# Fitting a minibinder to a putative restriction endonuclease domain

The surface we are looking at combines an exposed helix, short strands and several loops, with hydrophobic side chains lying among charged ones. It belongs to a putative restriction endonuclease domain-containing protein from Bacteroidota, and a 78-residue minibinder covers it with two helices. All structures and outcomes here come from computation, with no experimental measurement.

The target sequence: MMVAEKSPRKAKKPAKKVPDYLICEIMDGQPIYYKGYQEVLTEAKTLEEIMGSSSLQAYIITYLLQILFKHLDEKQYIIFTNEAGLHLDKRNNLAGDILVYDRTHFSIDAINENYFSTPPKLVIEVDISVDTAHLSSEGYVHTKTRKLLDFGVEKVIWITTPAKTIMVASPNEDWQIKDWNKDIEVLADVQFNIGQYLKAEGSKFA

The starting binder: GFRELLRRMLRQKFRVRAAANRSRDAALRREELRVGNDMVSAARVFAKSEDGDEQPVLDAMRRYEAVERRLRRVVRRQ

Backbone model:
Amino acid sequence: MMVAEKSPRKAKKPAKKVPDYLICEIMDGQPIYYKGYQEVLTEAKTLEEIMGSSSLQAYIITYLLQILFKHLDEKQYIIFTNEAGLHLDKRNNLAGDILVYDRTHFSIDAINENYFSTPPKLVIEVDISVDTAHLSSEGYVHTKTRKLLDFGVEKVIWITTPAKTIMVASPNEDWQIKDWNKDIEVLADVQFNIGQYLKAEGSKFA
Amino acid sequence: GFRELLRRMLRQKFRVRAAANRSRDAALRREELRVGNDMVSAARVFAKSEDGDEQPVLDAMRRYEAVERRLRRVVRRQ
Repeated sequence: MMVAEKSPRKAKKPAKKVPDYLICEIMDGQPIYYKGYQEVLTEAKTLEEIMGSSSLQAYIITYLLQILFKHLDEKQYIIFTNEAGLHLDKRNNLAGDILVYDRTHFSIDAINENYFSTPPKLVIEVDISVDTAHLSSEGYVHTKTRKLLDFGVEKVIWITTPAKTIMVASPNEDWQIKDWNKDIEVLADVQFNIGQYLKAEGSKFA
Repeated sequence: GFRELLRRMLRQKFRVRAAANRSRDAALRREELRVGNDMVSAARVFAKSEDGDEQPVLDAMRRYEAVERRLRRVVRRQ
């Protein structure tokens, strides 16, 4: 067994100021950078490399998108997979992997070249895409989820691939954590089951 | 298959978003969002079809690639 991955190439000293394009989110007025941003500053990696999903994340996201594209009524729901972000208020711009909007509460005028200004009905997250700095992973997930629900999101689904768990959060209810081999309801009786999908595909991560 | 097409689309989208993040050209950033959303919409139509043609998705991906090239040129000049 290999003891460790090959060490990264030696990198240049980081710049004094972190460029704005490395900001993924703003939470409570503080910039939160893409996971791996320091390797971009030292030119060990490109921004493209750190923004990309892991192969497992990509596999799960495409499964979820196929489920949503096929089964959610396009006359009632709009689906985005984007990085423009959600503008909650002047101190909070947050990202989401998959956003589902109810068309009856959506206006095209709510879209800005930099953000969405109205809450989606559903947000789905796969893993943590940011450097949480001083927050724990759990603290970040909890804080972001609460902010999304307070903004008006009706359901947040957070998939954590290392733990093989799914957190489902709704306003005014206890949040639930389930193994990912359970049927999980998205909206309108549409369900997904990550463990079952991965098992059917022969994945070792099932 | 369709899921492989989606994975290709998502990889393209992340790459183009990186260029958009670096661009100071607001009009081109708006175009990136519009063309990217059109691409996702085409994929959604294809996903619902039983005997559908993937060509509209491929065409949308080509239009999105053209936006990527414009973004990269702008970033290089900045």

The binder's first helix runs from the target's Gln66 and Leu65 toward Leu47 and Tyr34, while its second crosses Phe69 and Phe80. Each step mutates the baseline, meaning the best design so far.

## 1. Position 15

We begin by changing the binder's arginine 15 to serine, and predicted affinity falls sharply. Arg15, on the first helix, rests against the target's Glu48. With serine, the binder has no reliable placement. Nothing else changes, so a long, positive side chain probably matters beside this acidic residue.

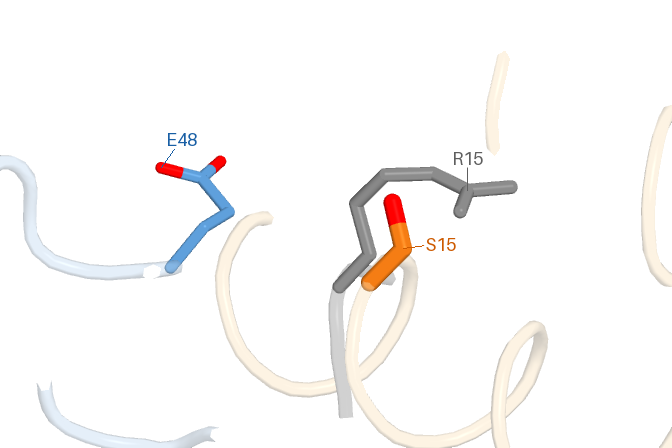
Arginine 15 to serine near the target's Glu48, with the old side chain gray, the new one orange and target residues blue. Each close-up shows one of several predicted models, with close polar atoms joined by dashes; the description keeps to bonds found in a majority of the models.

## 2. Positions 6 and 47

Leucine 6 to glycine, with alanine 47 to serine, comes out far behind in the prediction. The binder's Leu6 lies against the target's Thr62 and Leu65, and its Ala47 against Phe69. The variant's position is uncertain. Glycine removes a hydrophobic side chain and tends to weaken helices, while serine adds polarity beside an aromatic ring. Either could be responsible.

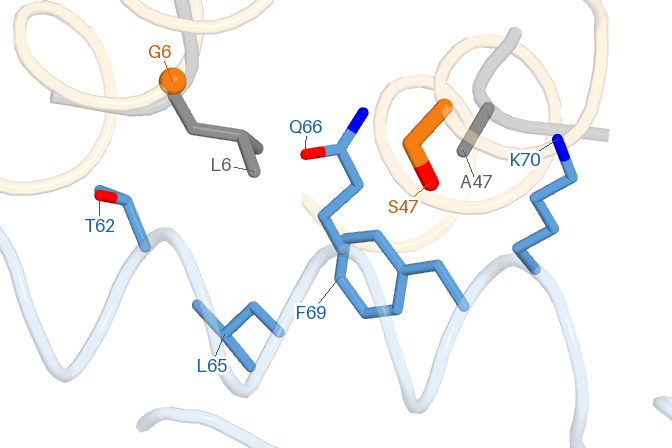
Leucine 6 to glycine and alanine 47 to serine, overlaid on the earlier pose near the target's Thr62, Leu65 and Phe69.

## 3. Positions 17 and 26

Next, arginine 17 to histidine and alanine 26 to arginine are predicted to impair binding severely. Both binder positions are peripheral: Arg17 grazes the target's Met51, Glu83 and Ala84, and Ala26 grazes Glu113. No dependable pose emerges, and such faint contacts do not explain the loss.

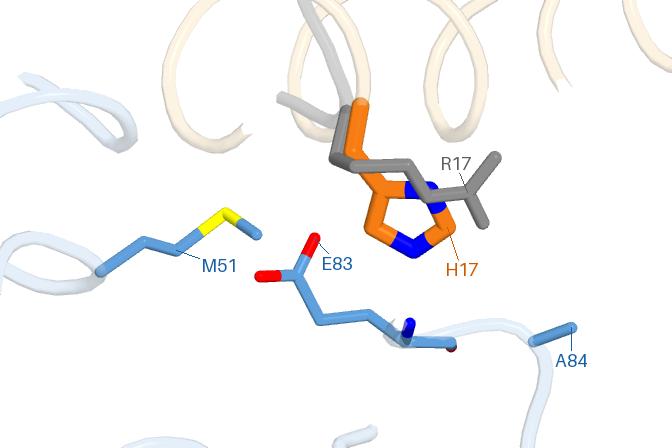
Arginine 17 to histidine, overlaid on the earlier pose beside the target's Met51, Glu83 and Ala84.

## 4. Positions 3 and 18

With arginine 3 to tyrosine and alanine 18 to phenylalanine, the design ranks much lower. The binder's Arg3 hydrogen-bonds to the target's Gln66, leans on Tyr197 and forms a salt bridge with Glu201. Its Ala18 nestles against the target's Leu47 and Glu48. The variant cannot be placed with confidence, perhaps because tyrosine lacks the charge or phenylalanine needs too much room.

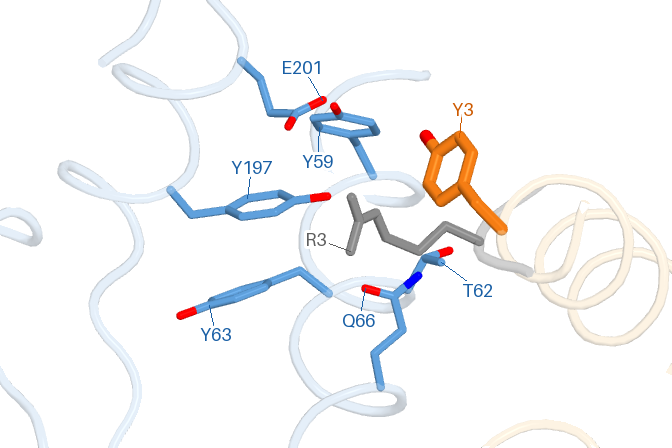
Arginine 3 to tyrosine among the target's Gln66, Tyr197 and Glu201.

## 5. Positions 3 and 10

Arginine 3 to lysine, paired with leucine 10 to methionine, comes out behind in the prediction. The binder's Lys3 keeps the salt bridge to the target's Glu201 and still touches Gln66, but loses the hydrogen bond there and the contact with Tyr197. Methionine meets the target's Leu65 as leucine does. Arginine's flat guanidinium group may offer more than charge, though the mutations are not tested separately.

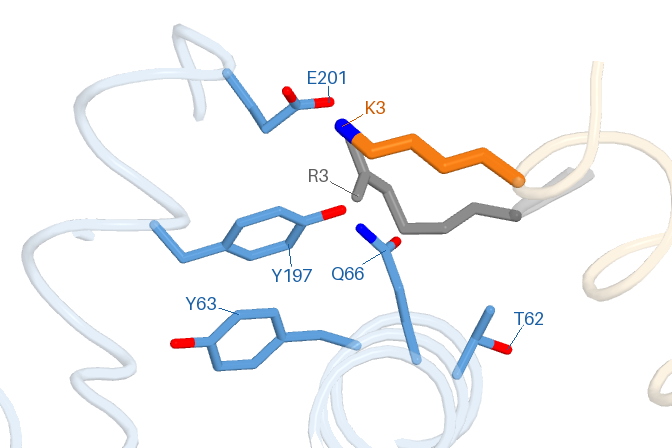
Arginine 3 to lysine beside the target's Gln66, Tyr197 and Glu201.

## 6. Positions 15 and 30

Now we take arginine 15 to tyrosine and arginine 30 to isoleucine, and predicted affinity falls steeply. The binder gives up positive charges beside the target's Glu48 and, more loosely, Glu113, and finds no trustworthy pose. This fits a preference for arginine at position 15, although the second mutation may contribute.

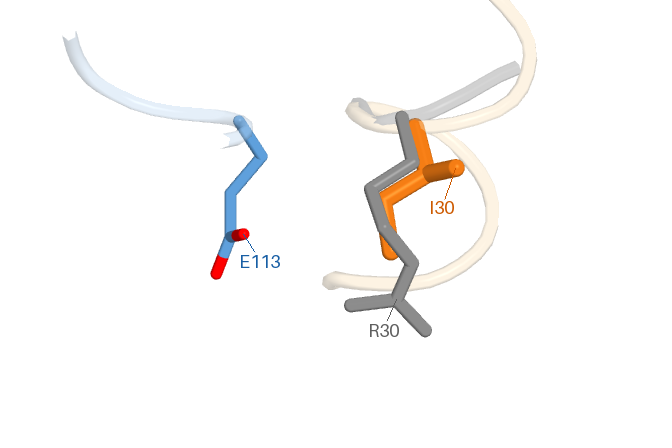
Arginine 30 to isoleucine, overlaid on the earlier pose near the target's Glu113.

## 7. Positions 3 and 17

Arginine 3 to methionine and arginine 17 to leucine together rank far lower. Again, the placement is unreliable. Methionine is long, but cannot reproduce arginine's polar bonds to the target's Gln66 and Glu201. Leucine also removes a charge near the target's Glu83, so the cause remains open.

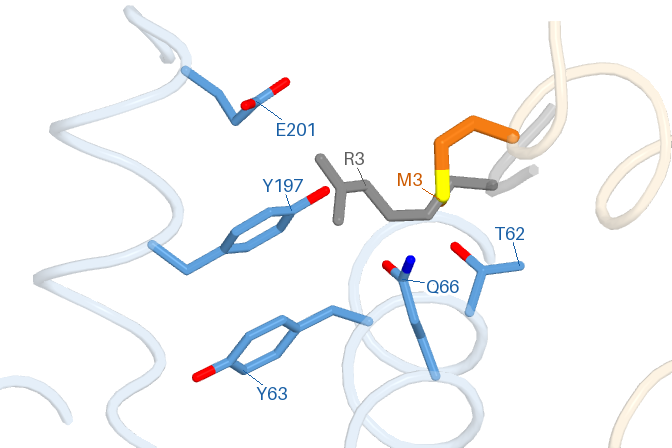
Arginine 3 to methionine, overlaid on the earlier pose near the target's Gln66, Tyr197 and Glu201.

## 8. Position 21

Asparagine 21 to arginine is predicted to improve binding. Late in the binder's first helix, Asn21 hydrogen-bonds to the target's Tyr34. Arginine keeps that bond, reaches the backbone of the target's Tyr21 and Ile23, and lies along Tyr34 and Met51. Its length and hydrogen-bond donors probably explain the gain, which comes despite the binder's Arg3 losing its packing on Gln66. Arg21 enters the baseline.

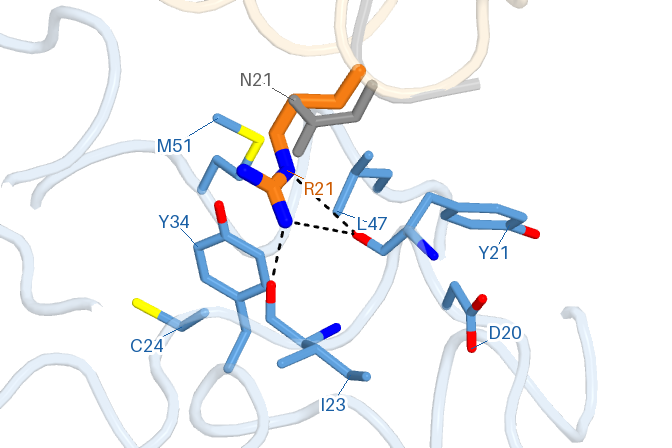
Asparagine 21 to arginine among the target's Tyr21, Ile23, Tyr34 and Met51.

## 9. Positions 14 and 48

Phenylalanine 14 to isoleucine, with lysine 48 to glutamine, comes out ahead in the prediction. In the current baseline, the binder's Phe14 touches the target's Asn82, whereas isoleucine sits against Met51 and Gly52. On the second helix, Lys48 bonds to the backbone of the target's Lys70. Glutamine bonds to the backbone of Phe69 and Leu72 instead, while staying against Lys70.

A neutral amide may suit that positively charged neighbor. The binder's Leu6 also gains contact with the target's Leu65 and Gln66, and its Ala43 with Phe69. We cannot divide the credit, and both mutations carry forward.

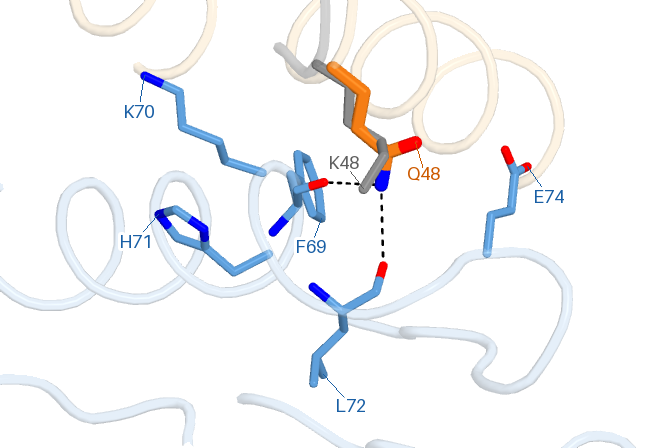
Lysine 48 to glutamine beside the target's Phe69, Lys70 and Leu72.

## 10. Positions 6 and 33

Predicted affinity falls with leucine 6 to phenylalanine and leucine 33 to valine. The binder's Leu6 fits among the target's Thr62, Leu65, Gln66 and Phe69, but the rigid ring retains only Thr62 and Phe69. Val33 settles against the target's Asn112 and Glu113, where leucine only brushes the surface, and the binder's Arg30 gains a salt bridge to Glu113. Meanwhile, its Ala43 loses the target's Phe69, and its Gln48 loses Lys70 and Leu72. The losses around Phe69 seem to outweigh the gains.

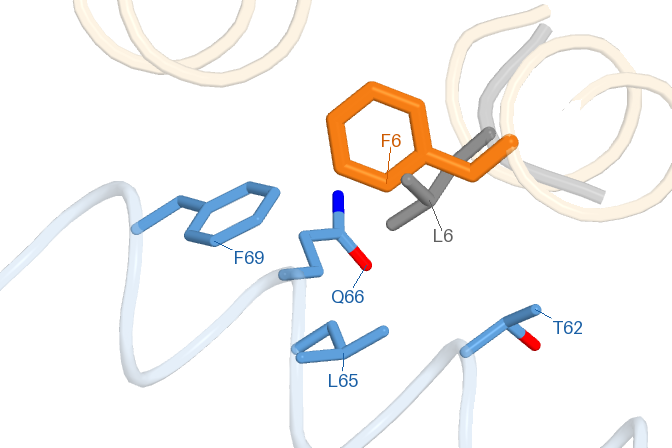
Leucine 6 to phenylalanine among the target's Thr62, Leu65, Gln66 and Phe69.

## 11. Position 29

Arginine 29 to serine leaves the prediction essentially level. This residue on the binder's second helix only skims the target's Asn114, and serine makes no lasting contact. The position appears to contribute little, and the baseline keeps arginine.

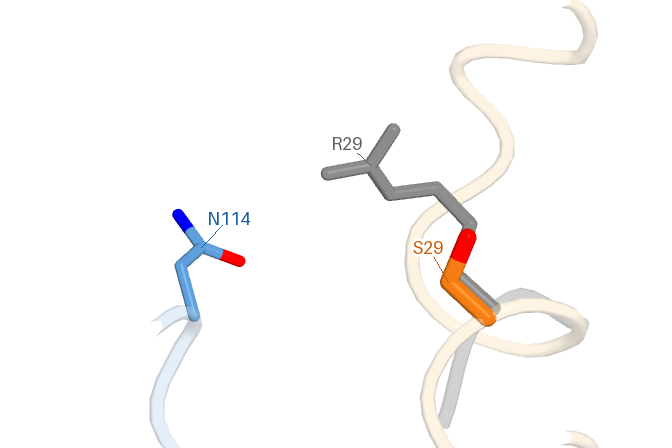
Arginine 29 to serine near the target's Asn114.

## 12. Positions 2 and 10

Phenylalanine 2 to leucine and leucine 10 to proline are predicted to impair binding greatly. The binder's Phe2 rests on the target's Gln66, while its Leu10 touches Leu65 and makes a backbone hydrogen bond to Asn82. No convincing pose remains. Proline disrupts helical hydrogen bonding, making it the likelier cause, though the lost ring could also matter.

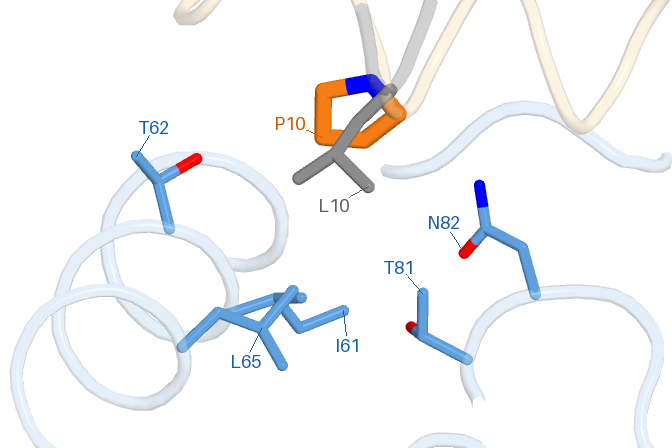
Leucine 10 to proline, overlaid on the earlier pose near the target's Leu65 and Asn82.

## 13. Position 21

Taking arginine 21 to phenylalanine ranks the design far lower. The binder's position becomes uncertain. A phenyl ring could in principle lie against the target's Tyr34 and Met51, but it cannot hydrogen-bond to Tyr34 or the nearby backbone. Asparagine and arginine both can form hydrogen bonds, which suggests that this site needs a polar tip.

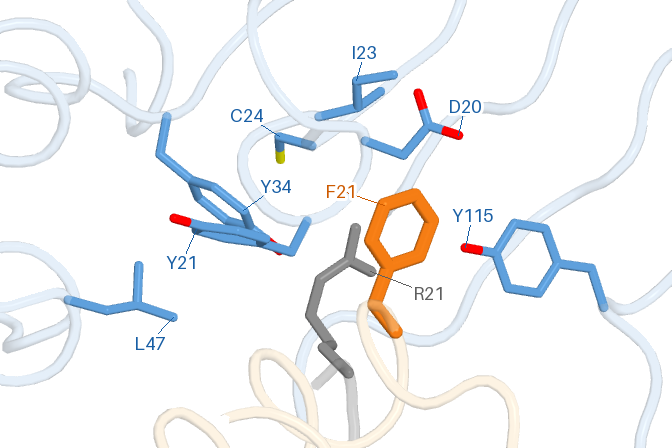
Arginine 21 to phenylalanine beside the target's Tyr21, Ile23 and Tyr34.

## 14. Positions 41 and 44

With serine 41 to asparagine and arginine 44 to histidine, predicted affinity rises substantially. The binder's Ser41 has no stable partner, whereas asparagine hydrogen-bonds to the target's Arg103. A helical turn away, the binder's Arg44 puts positive charge close to that same arginine. Histidine, mostly neutral, avoids this while keeping contact with the target's Phe69, Glu74 and Ile79 and a bond to the backbone of Leu72. The backbone bond to Tyr77 disappears.

Elsewhere, the binder's Phe2 reaches the target's Phe69, and its Lys13 bonds to the backbone of Thr81 and Asn82, although Gln48 slips off Lys70. Trading repulsion for a hydrogen bond plausibly explains the gain, and both mutations join the baseline.

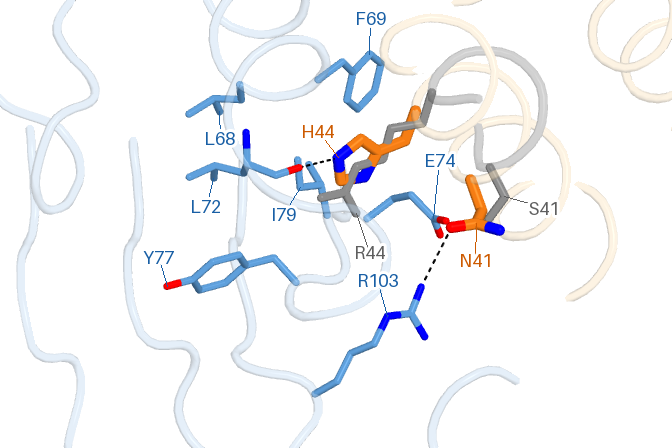
Arginine 44 to histidine and serine 41 to asparagine near the target's Phe69, Glu74, Ile79 and Arg103.

## 15. Positions 7 and 10

Arginine 7 to methionine, with leucine 10 to threonine, ranks about the same. Binder position 7 exchanges the target's Tyr59 for Thr62, and the shorter Thr10 only just reaches Leu65 and Asn82. The binder's Lys13 gains a bond to the target's Thr81 but loses one to Asn82, and its Val40 leaves Thr81. These positions may be tolerant, or the changes may offset each other. The baseline stays.

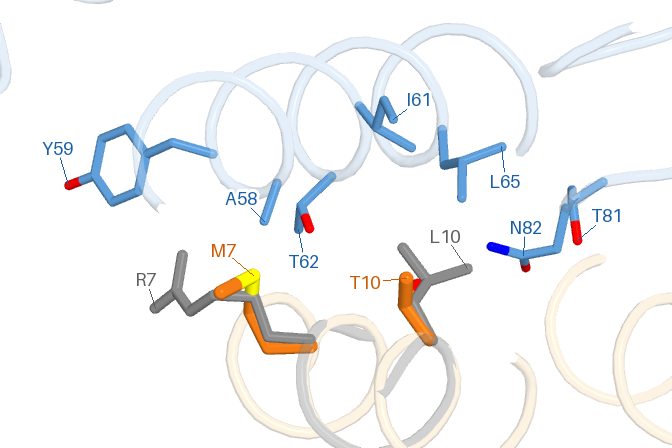
Leucine 10 to threonine and arginine 7 to methionine near the target's Tyr59, Thr62, Leu65 and Asn82.

## 16. Positions 13 and 43

Lysine 13 to threonine and alanine 43 to tyrosine come out far behind in the prediction. Threonine loses lysine's bonds to the backbone of the target's Thr81 and Asn82. The binder moves, and Tyr43 meets the target's Ile177, where alanine sits on Phe69. The binder's Phe2 also leaves Phe69, and its Arg3 loses Tyr197 and the bond to Gln66. A lost anchor, an oversized ring or both could drive the shift.

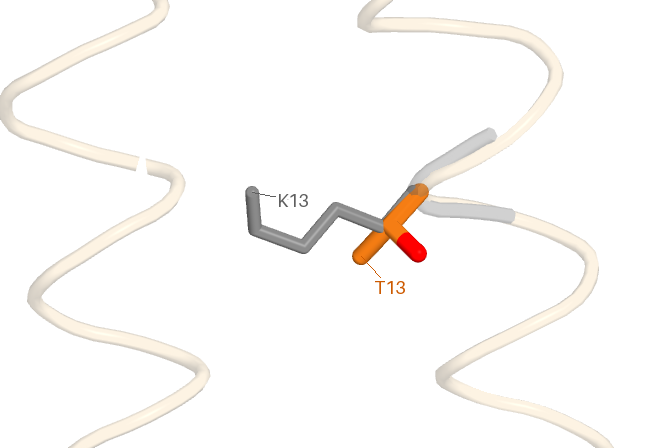
Lysine 13 to threonine, with the old binder overlaid on the new pose and no target residue close enough to draw.

## 17. Positions 22 and 44

Arginine 22 to isoleucine, together with histidine 44 to arginine, ranks much lower. Isoleucine keeps the binder's contacts with the target's Tyr21 and Leu47. Arg44 regains the backbone bond to the target's Tyr77, but again sits near Arg103. The binder's Gln48 recovers the target's Lys70, while its Phe2 loses Phe69 and its Leu10 and Lys13 lose bonds to Asn82. This supports the idea of charge repulsion, though Ile22 may share the responsibility.

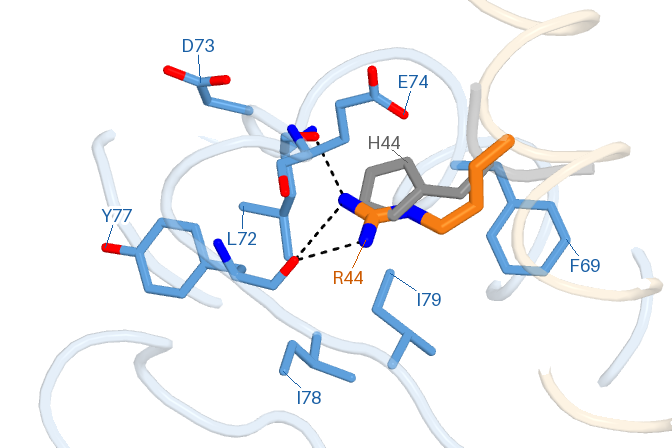
Histidine 44 to arginine among the target's Phe69, Leu72, Glu74, Tyr77 and Ile79.

## What this target wants

The best design comes from step 14. It carries Ile14, Arg21, Asn41, His44 and Gln48, and ranks far above the start, with a confidently predicted interface.

Its sequence: GFRELLRRMLRQKIRVRAAARRSRDAALRREELRVGNDMVNAAHVFAQSEDGDEQPVLDAMRRYEAVERRLRRVVRRQ

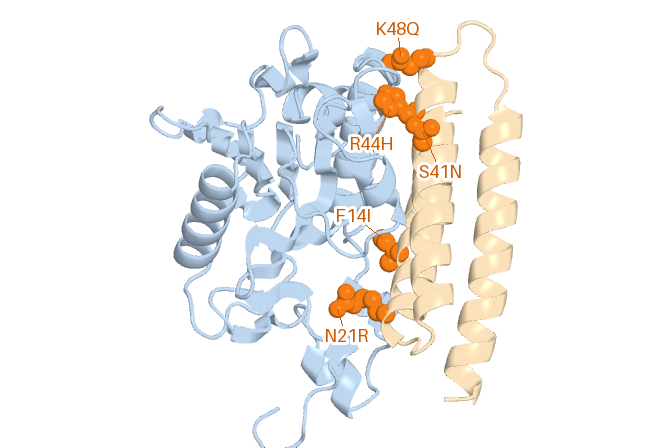
The final complex, with the target pale blue, the binder pale orange and side chains that differ from the start as orange spheres.

The predictions favor close hydrophobic packing around the target's Leu65 and Phe69, supplied by the binder's Phe2, Leu6, Val40, Ala43 and Ala47. Along the first helix, they favor long, positive side chains: Arg3 by the target's Gln66 and Tyr197, Lys13 by Thr81 and Asn82, Arg15 by Glu48, and Arg21 by Tyr34. The single mutations at positions 15 and 21 give the clearest evidence. Between these anchors, the binder's Ile14 and Ala18 provide compact nonpolar contacts.

On the second helix, the predictions favor neutral hydrogen-bonding residues at binder positions 41, 44 and 48, facing the target's Arg103 and the backbone around Leu72. Though mostly from paired mutations, the computed results argue against positive charge beside the target's Arg103, aromatic bulk at binder positions 6, 18 and 43, and glycine or proline within the first helix.